Design review: a minibinder against Psychrobacter TusD

The target is subunit TusD of a sulfurtransferase complex from Psychrobacter, and the sequence used may represent just one domain.

Target sequence: MTTTTPLLLITADPSHPLAHLALRYARAYLNGAANSDDIDHTDTNSTGTGGSDNATSEQPLLNVFFYGDSAHIANRLRWQSADQLDLTKEWQSLAEQYQLPLPVCVSTALSRGVSDVDNSSRHQLDGTNLATGFTLVGLSELAMMMQDDCRLIQF

The starting binder has 63 residues: GRRRMVKIFEVPIEEGKKGLDELLDKVARFLIKKFKNKNARVTVEMEEDEKRKKIYIIVFQEV

The site combines a helical face of the target, running from Pro17 to Tyr29, with its C-terminal strand, Arg151 to Phe155. The binder lays its first helix across this surface and pairs its second strand with the target's strand. Every structure and binding effect described here is computed, not measured. Each round makes one substitution in the parent sequence, meaning the best design up to that point.

Round 1. Leu31→Phe changes a residue of the binder's first helix that packs against target Tyr25. The modeled complex suggests looser binding than with the parent sequence. The ring keeps Tyr25 and also reaches target Leu21 and Phe155, so lost contact is not the explanation; it may simply be too bulky to sit comfortably.

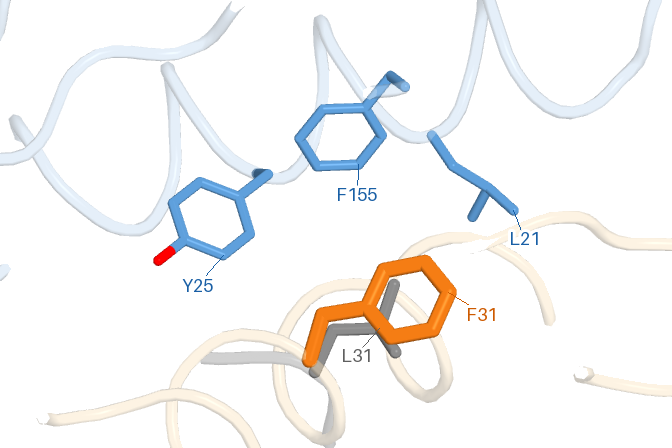
Leu31→Phe beside target Leu21, Tyr25 and Phe155, with the old side chain in gray, the new one in orange and target residues in blue. Here and below, any dashes link polar atoms that lie close in one sampled model; only those that persist from model to model count as bonds in the text.

Round 2. Arg41→Ile alters a position in the binder's second strand that rests against target Gln154. Predicted affinity turns out higher, and the substitution enters the parent sequence. Isoleucine touches the same residue, so the contacts do not account for the gain. Its β-branched side chain favors strand geometry and may steady the pairing edge.

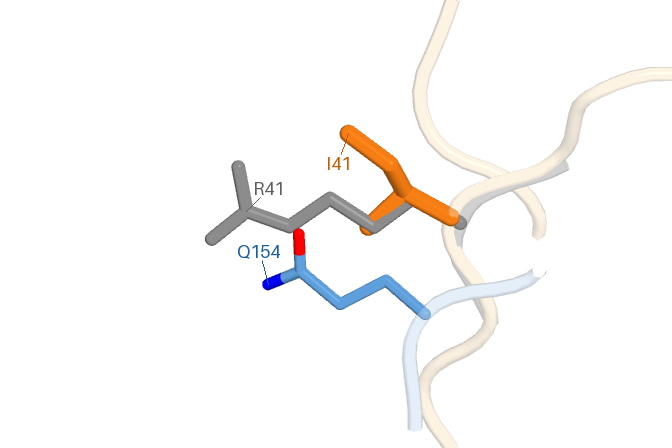
Arg41→Ile beside target Gln154.

Round 3. Leu31→Gly removes the side chain that lies against target Tyr25. This is expected to weaken the complex greatly. Glycine hardly reaches Tyr25, and despite some new contacts elsewhere, binder Val44 and Met46 lose their packing on target Leu21 and Pro17. Glycine probably leaves a cavity and loosens the helix.

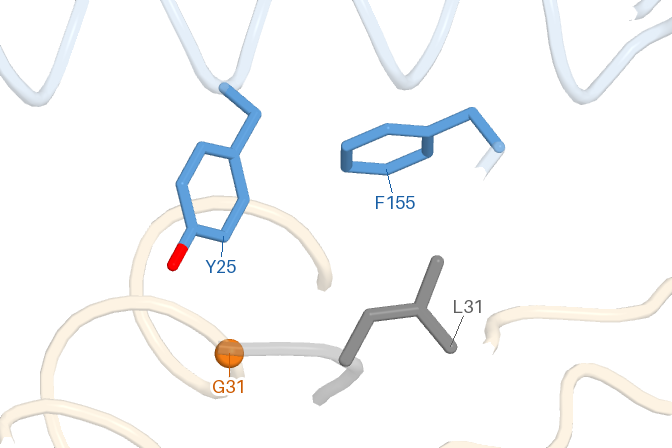
Leu31→Gly with target Tyr25 and Phe155.

Round 4. Val27→Asp puts an acid at a binder helix position that contacts target Leu21. The model suggests much looser binding. No reliable placement of the binder emerges, plausibly because a carboxylate is costly to bury against leucine.

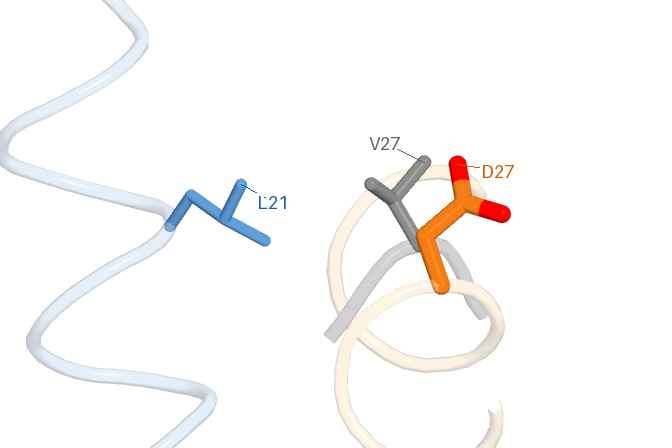
Val27→Asp beside target Leu21.

Round 5. Asp21→Arg reverses the charge of a binder helix residue that forms a salt bridge and a backbone hydrogen bond with target Arg24. Computed affinity comes out higher, and the substitution is carried forward. Arginine only grazes Arg24, but the binder shifts: its Leu20 meets target Pro17, its Leu31 meets Phe155, and its Phe35 makes a backbone hydrogen bond to Arg151. Binder Asn39, Ala40 and Ile41 give up contacts with the target strand. The gain probably comes from this new seating, which seems to outweigh the lost salt bridge.

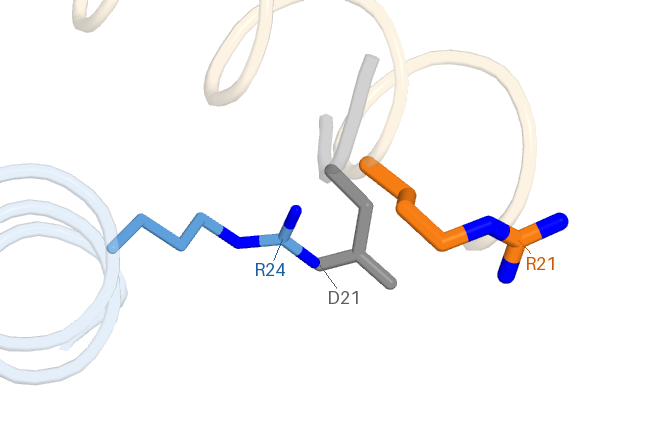
Asp21→Arg near target Arg24, with the old binder laid onto the new pose.

Round 6. Val44→Asn changes a binder strand residue that pairs through its backbone with target Gln154 and packs against Phe155. The complex is expected to be far weaker, and the binder finds no dependable pose. Asparagine is polar and a poor strand former, so it likely undermines both roles.

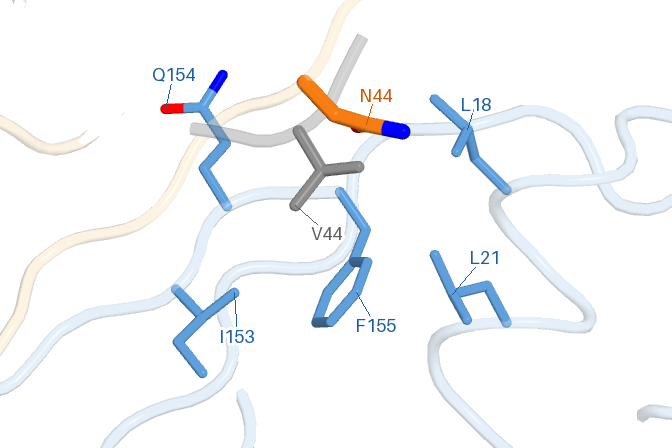
Val44→Asn among target Leu18, Leu21, Ile153, Gln154 and Phe155, with the variant laid onto the earlier design's pose.

Round 7. Arg2→Gly affects a residue near the binder's N-terminus that has no steady contact with the target. Modeling suggests that it loosens binding considerably. Glycine makes no steady contact either, yet the binder shifts and the contact changes of round 5 are largely reversed. Nothing local explains this, though it suggests that the parent's seating is easily disturbed.

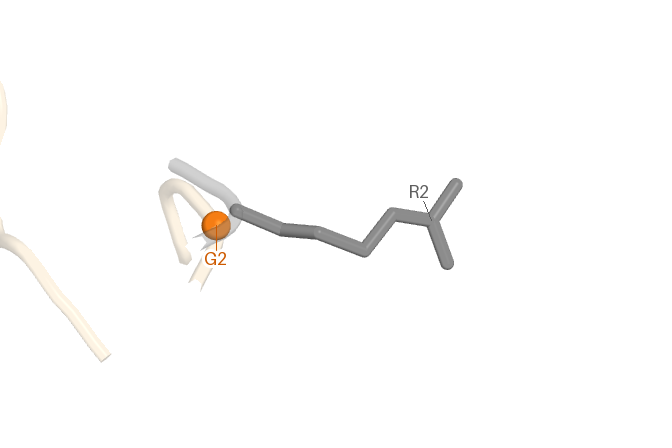
Arg2→Gly with the old binder laid onto the new pose and no target residue close enough to draw.

Round 8. Arg21→Gln neutralizes the binder residue that skims target Arg24. Predicted affinity turns out lower. Glutamine is just as distant from Arg24, but the pose moves, separating binder Leu20 from target Pro17 and binder Leu31 from Phe155. Arginine therefore seems to support the seating in a way that a neutral amide cannot.

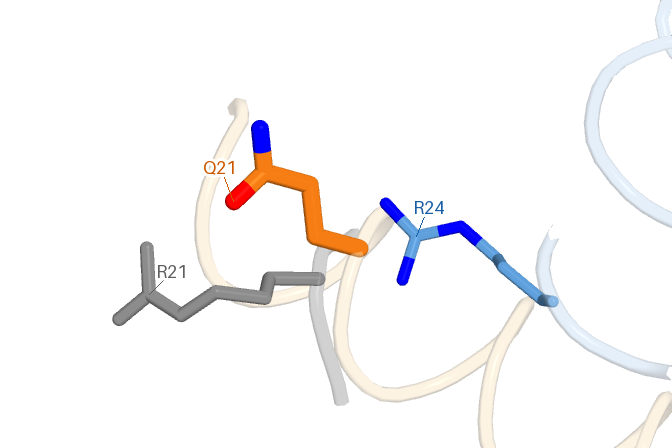
Arg21→Gln near target Arg24, with the old binder laid onto the new pose.

Round 9. Leu24→Asn replaces a binder helix residue lying against target Leu21 and Arg24. The substitution is expected to weaken the complex. Asparagine keeps Leu21 and hydrogen-bonds to the backbone of target Pro17, but no longer packs on Arg24. The new bond apparently does not repay the lost nonpolar surface.

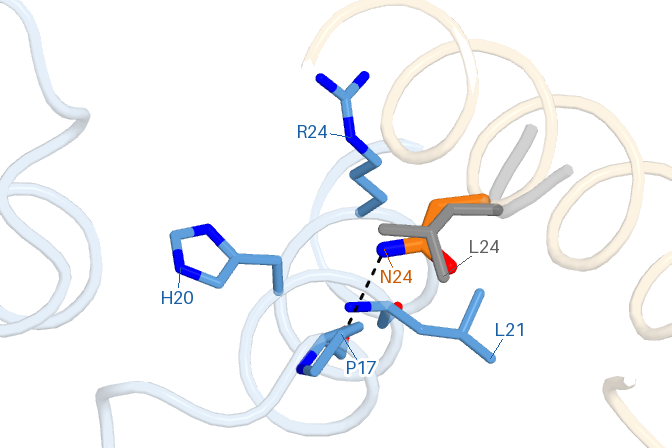
Leu24→Asn with target Pro17, His20, Leu21 and Arg24.

Round 10. Met46→Tyr changes a binder strand residue that covers target His16, Pro17 and Leu18. The modeled complex suggests tighter binding, and tyrosine joins the parent sequence. It covers the same residues, while binder Lys17 gains a salt bridge to target Asp83. A flat ring may stack on proline better than flexible methionine does, and the new bridge may also contribute.

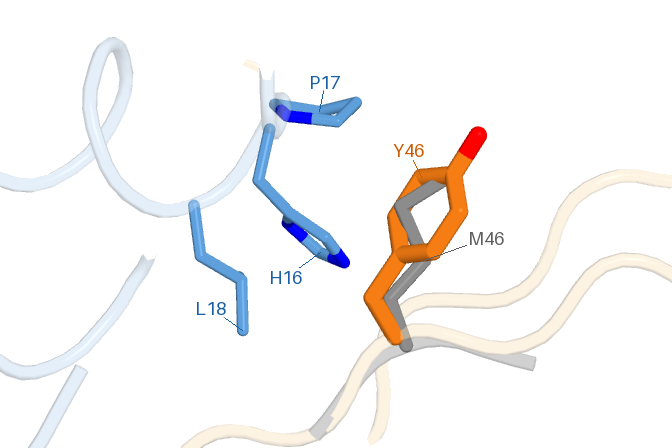
Met46→Tyr against target His16, Pro17 and Leu18.

Round 11. Val27→Ala shortens the binder side chain that contacts target Leu21. Computed affinity is much lower. Alanine scarcely reaches Leu21, and the binder shifts, losing packing on target Pro17, Leu152 and Phe155. Taken with round 4, this suggests that the position needs both nonpolar character and enough bulk.

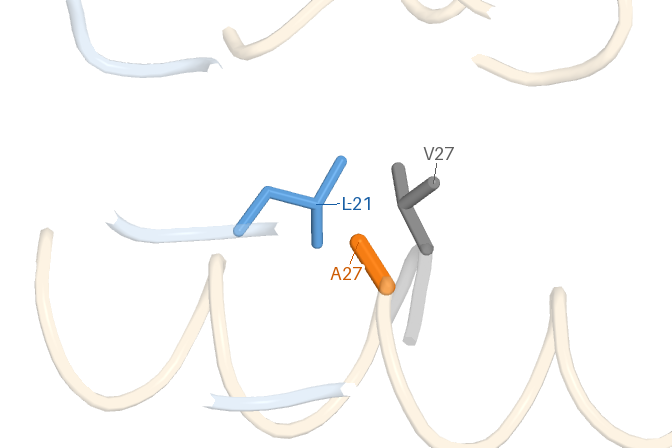
Val27→Ala beside target Leu21.

Round 12. Phe35→Lys alters the end of the binder's first helix, where the residue makes a backbone hydrogen bond to target Arg151. A far weaker complex is expected. Lysine only brushes target Thr3, Tyr29 and Arg151, and binder Lys36 also loses its bond to Arg151, although Leu31 gains one. The ring may hold this turn in shape, and a positive charge near arginine is probably unwelcome.

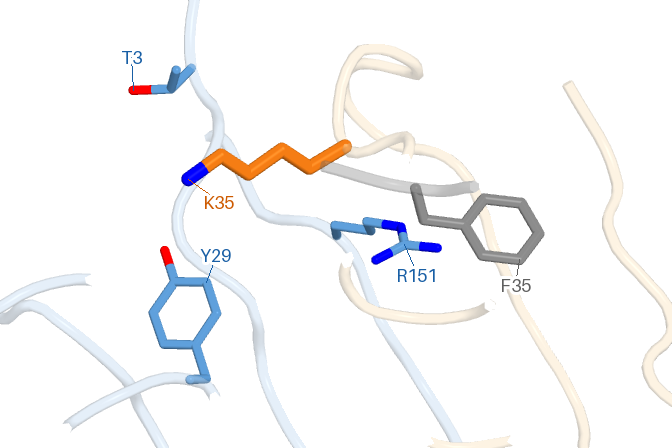
Phe35→Lys with target Thr3, Tyr29 and Arg151.

Round 13. Asp25→Glu lengthens a binder helix residue that forms a salt bridge with target Arg24. The model suggests essentially unchanged binding, and the parent sequence stays. The bridge disappears, as does the packing of binder Leu24 on Arg24, so the bridge seems to contribute little.

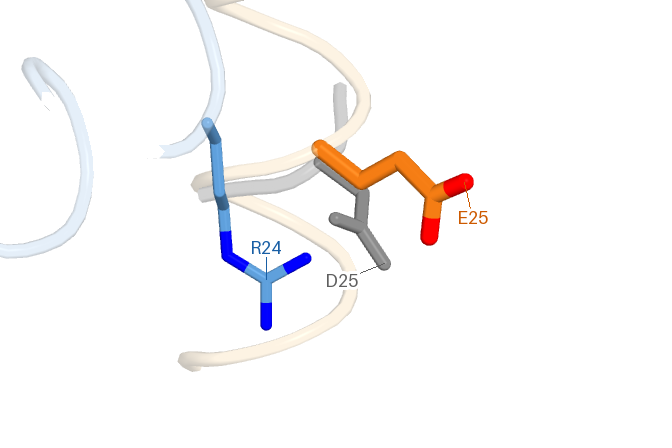
Asp25→Glu near target Arg24.

Round 14. Tyr46→Trp enlarges the binder ring that lies over target His16, Pro17 and Leu18. Predicted affinity turns out lower. The contacts are the same and offer no explanation, though the larger indole may fit this patch less well.

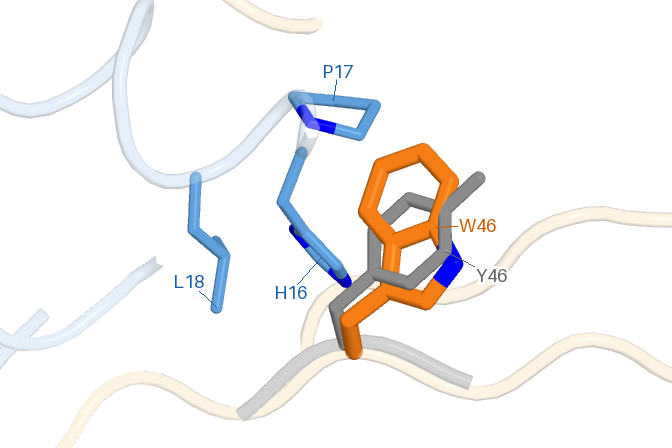
Tyr46→Trp against target His16, Pro17 and Leu18.

Round 15. Leu24→Lys introduces a charge where the binder packs against target Leu21 and Arg24. This is expected to weaken the complex severely, and no trustworthy pose is found. Lysine would likely be partly buried beside a like charge.

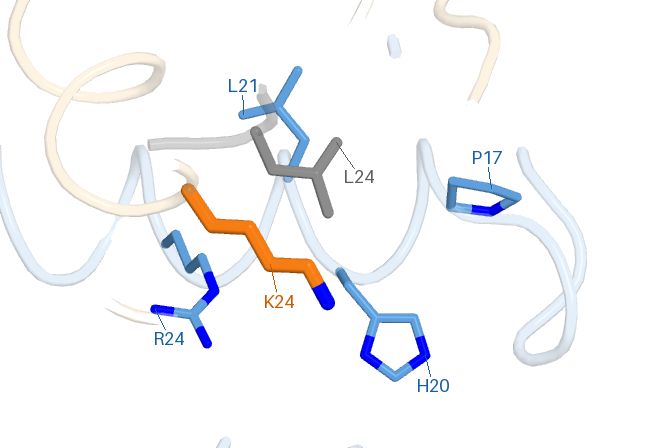
Leu24→Lys with target Pro17, His20, Leu21 and Arg24.

Round 16. Leu24→Phe places a ring at the same binder position, against target Leu21 and Arg24. The modeled complex suggests looser binding. Phenylalanine keeps both neighbors and adds target Pro17 and His20, but binder Leu20 comes off Pro17 and Ala28 comes off Arg24. The extra bulk appears to displace adjacent parts of the helix.

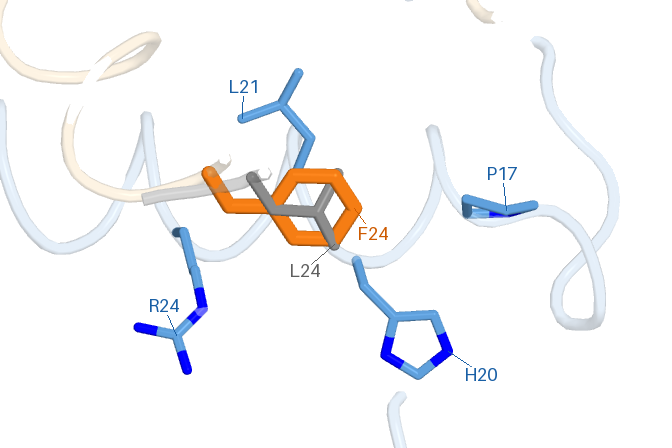
Leu24→Phe with target Pro17, His20, Leu21 and Arg24.

Round 17. Lys17→Glu reverses the charge of the binder helix residue that forms a salt bridge with target Asp83. Computed affinity falls sharply. The bridge is gone, and glutamate makes only glancing contact with target Gln84. Attraction to Asp83 has probably become repulsion.

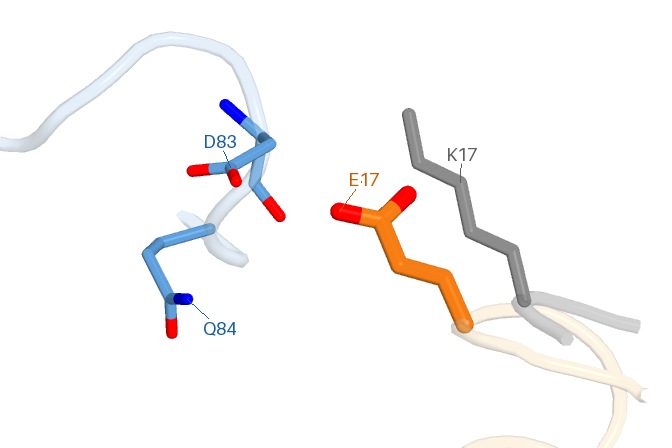
Lys17→Glu near target Asp83 and Gln84, with the old binder laid onto the new pose.

Round 18. Asp25→Ser removes the charge from the binder's salt bridge with target Arg24. The complex is expected to remain about as strong, and aspartate is retained. Serine hydrogen-bonds to Arg24 instead, and binder Asn39 gains a bond to the backbone of target Asp149. As in round 13, the salt bridge looks dispensable.

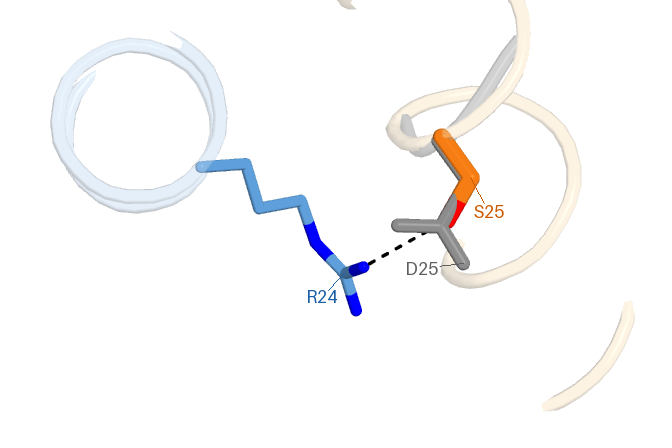
Asp25→Ser beside target Arg24.

Round 19. Lys38→Thr changes a binder loop residue that makes a backbone hydrogen bond to target Arg151. Modeling suggests much looser binding. Threonine sits at the edge of contact with target Arg151 and Ile153, and the binder shifts, losing packing on Pro17, Leu152 and Phe155. A β-branched residue may not suit the loop shape that this bond requires.

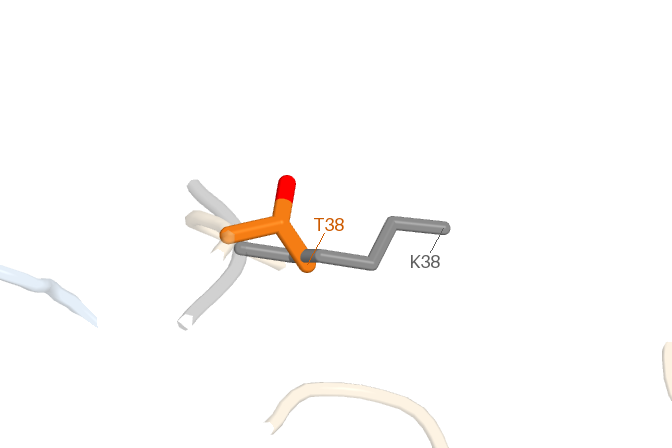
Lys38→Thr with the old binder laid onto the new pose and no target residue close enough to draw.

The best design overall is the one from round 10, carrying Asp21→Arg, Arg41→Ile and Met46→Tyr. It is predicted to bind far better than the starting design, and its interface is modeled with confidence.

Final sequence: GRRRMVKIFEVPIEEGKKGLRELLDKVARFLIKKFKNKNAIVTVEYEEDEKRKKIYIIVFQEV

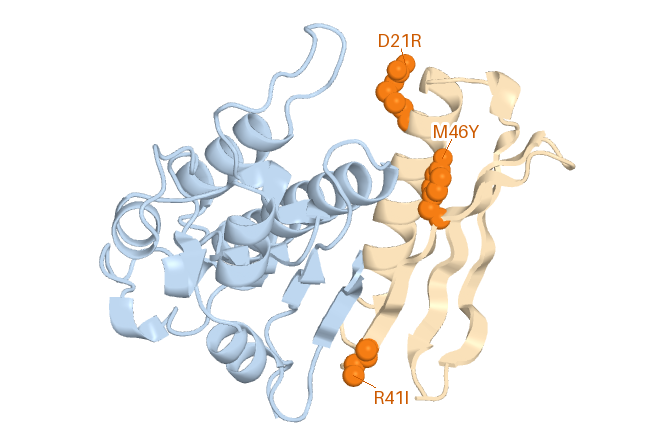
The whole final complex, with the target in pale blue, the binder in pale orange and the side chains that differ from the start as orange spheres.

The predictions favor a binder that covers target Leu21, Tyr25 and Phe155 with medium-sized aliphatic side chains, here Leu24, Val27, Leu31 and Val44. Polar or charged replacements at 24, 27 and 44, smaller ones at 27 and 31, and phenylalanine at 24 or 31 all fare worse. The binder strand from Ala40 to Val44 pairs with target Leu152 and Gln154, and isoleucine is preferred to arginine at 41. Tyrosine at 46 suits target His16, Pro17 and Leu18 better than methionine or tryptophan.

At the edges, the models favor keeping binder Phe35 and Lys38 in the turn that meets target Arg151, and Lys17 opposite target Asp83. Salt bridges to target Arg24 appear to matter little: binder position 25 accepts aspartate, glutamate or serine, and position 21 does best with arginine. Finally, the predictions argue against substitutions that pull binder Leu20 off target Pro17 and binder Leu31 off Phe155, which even a change outside the interface, such as Arg2→Gly, can do.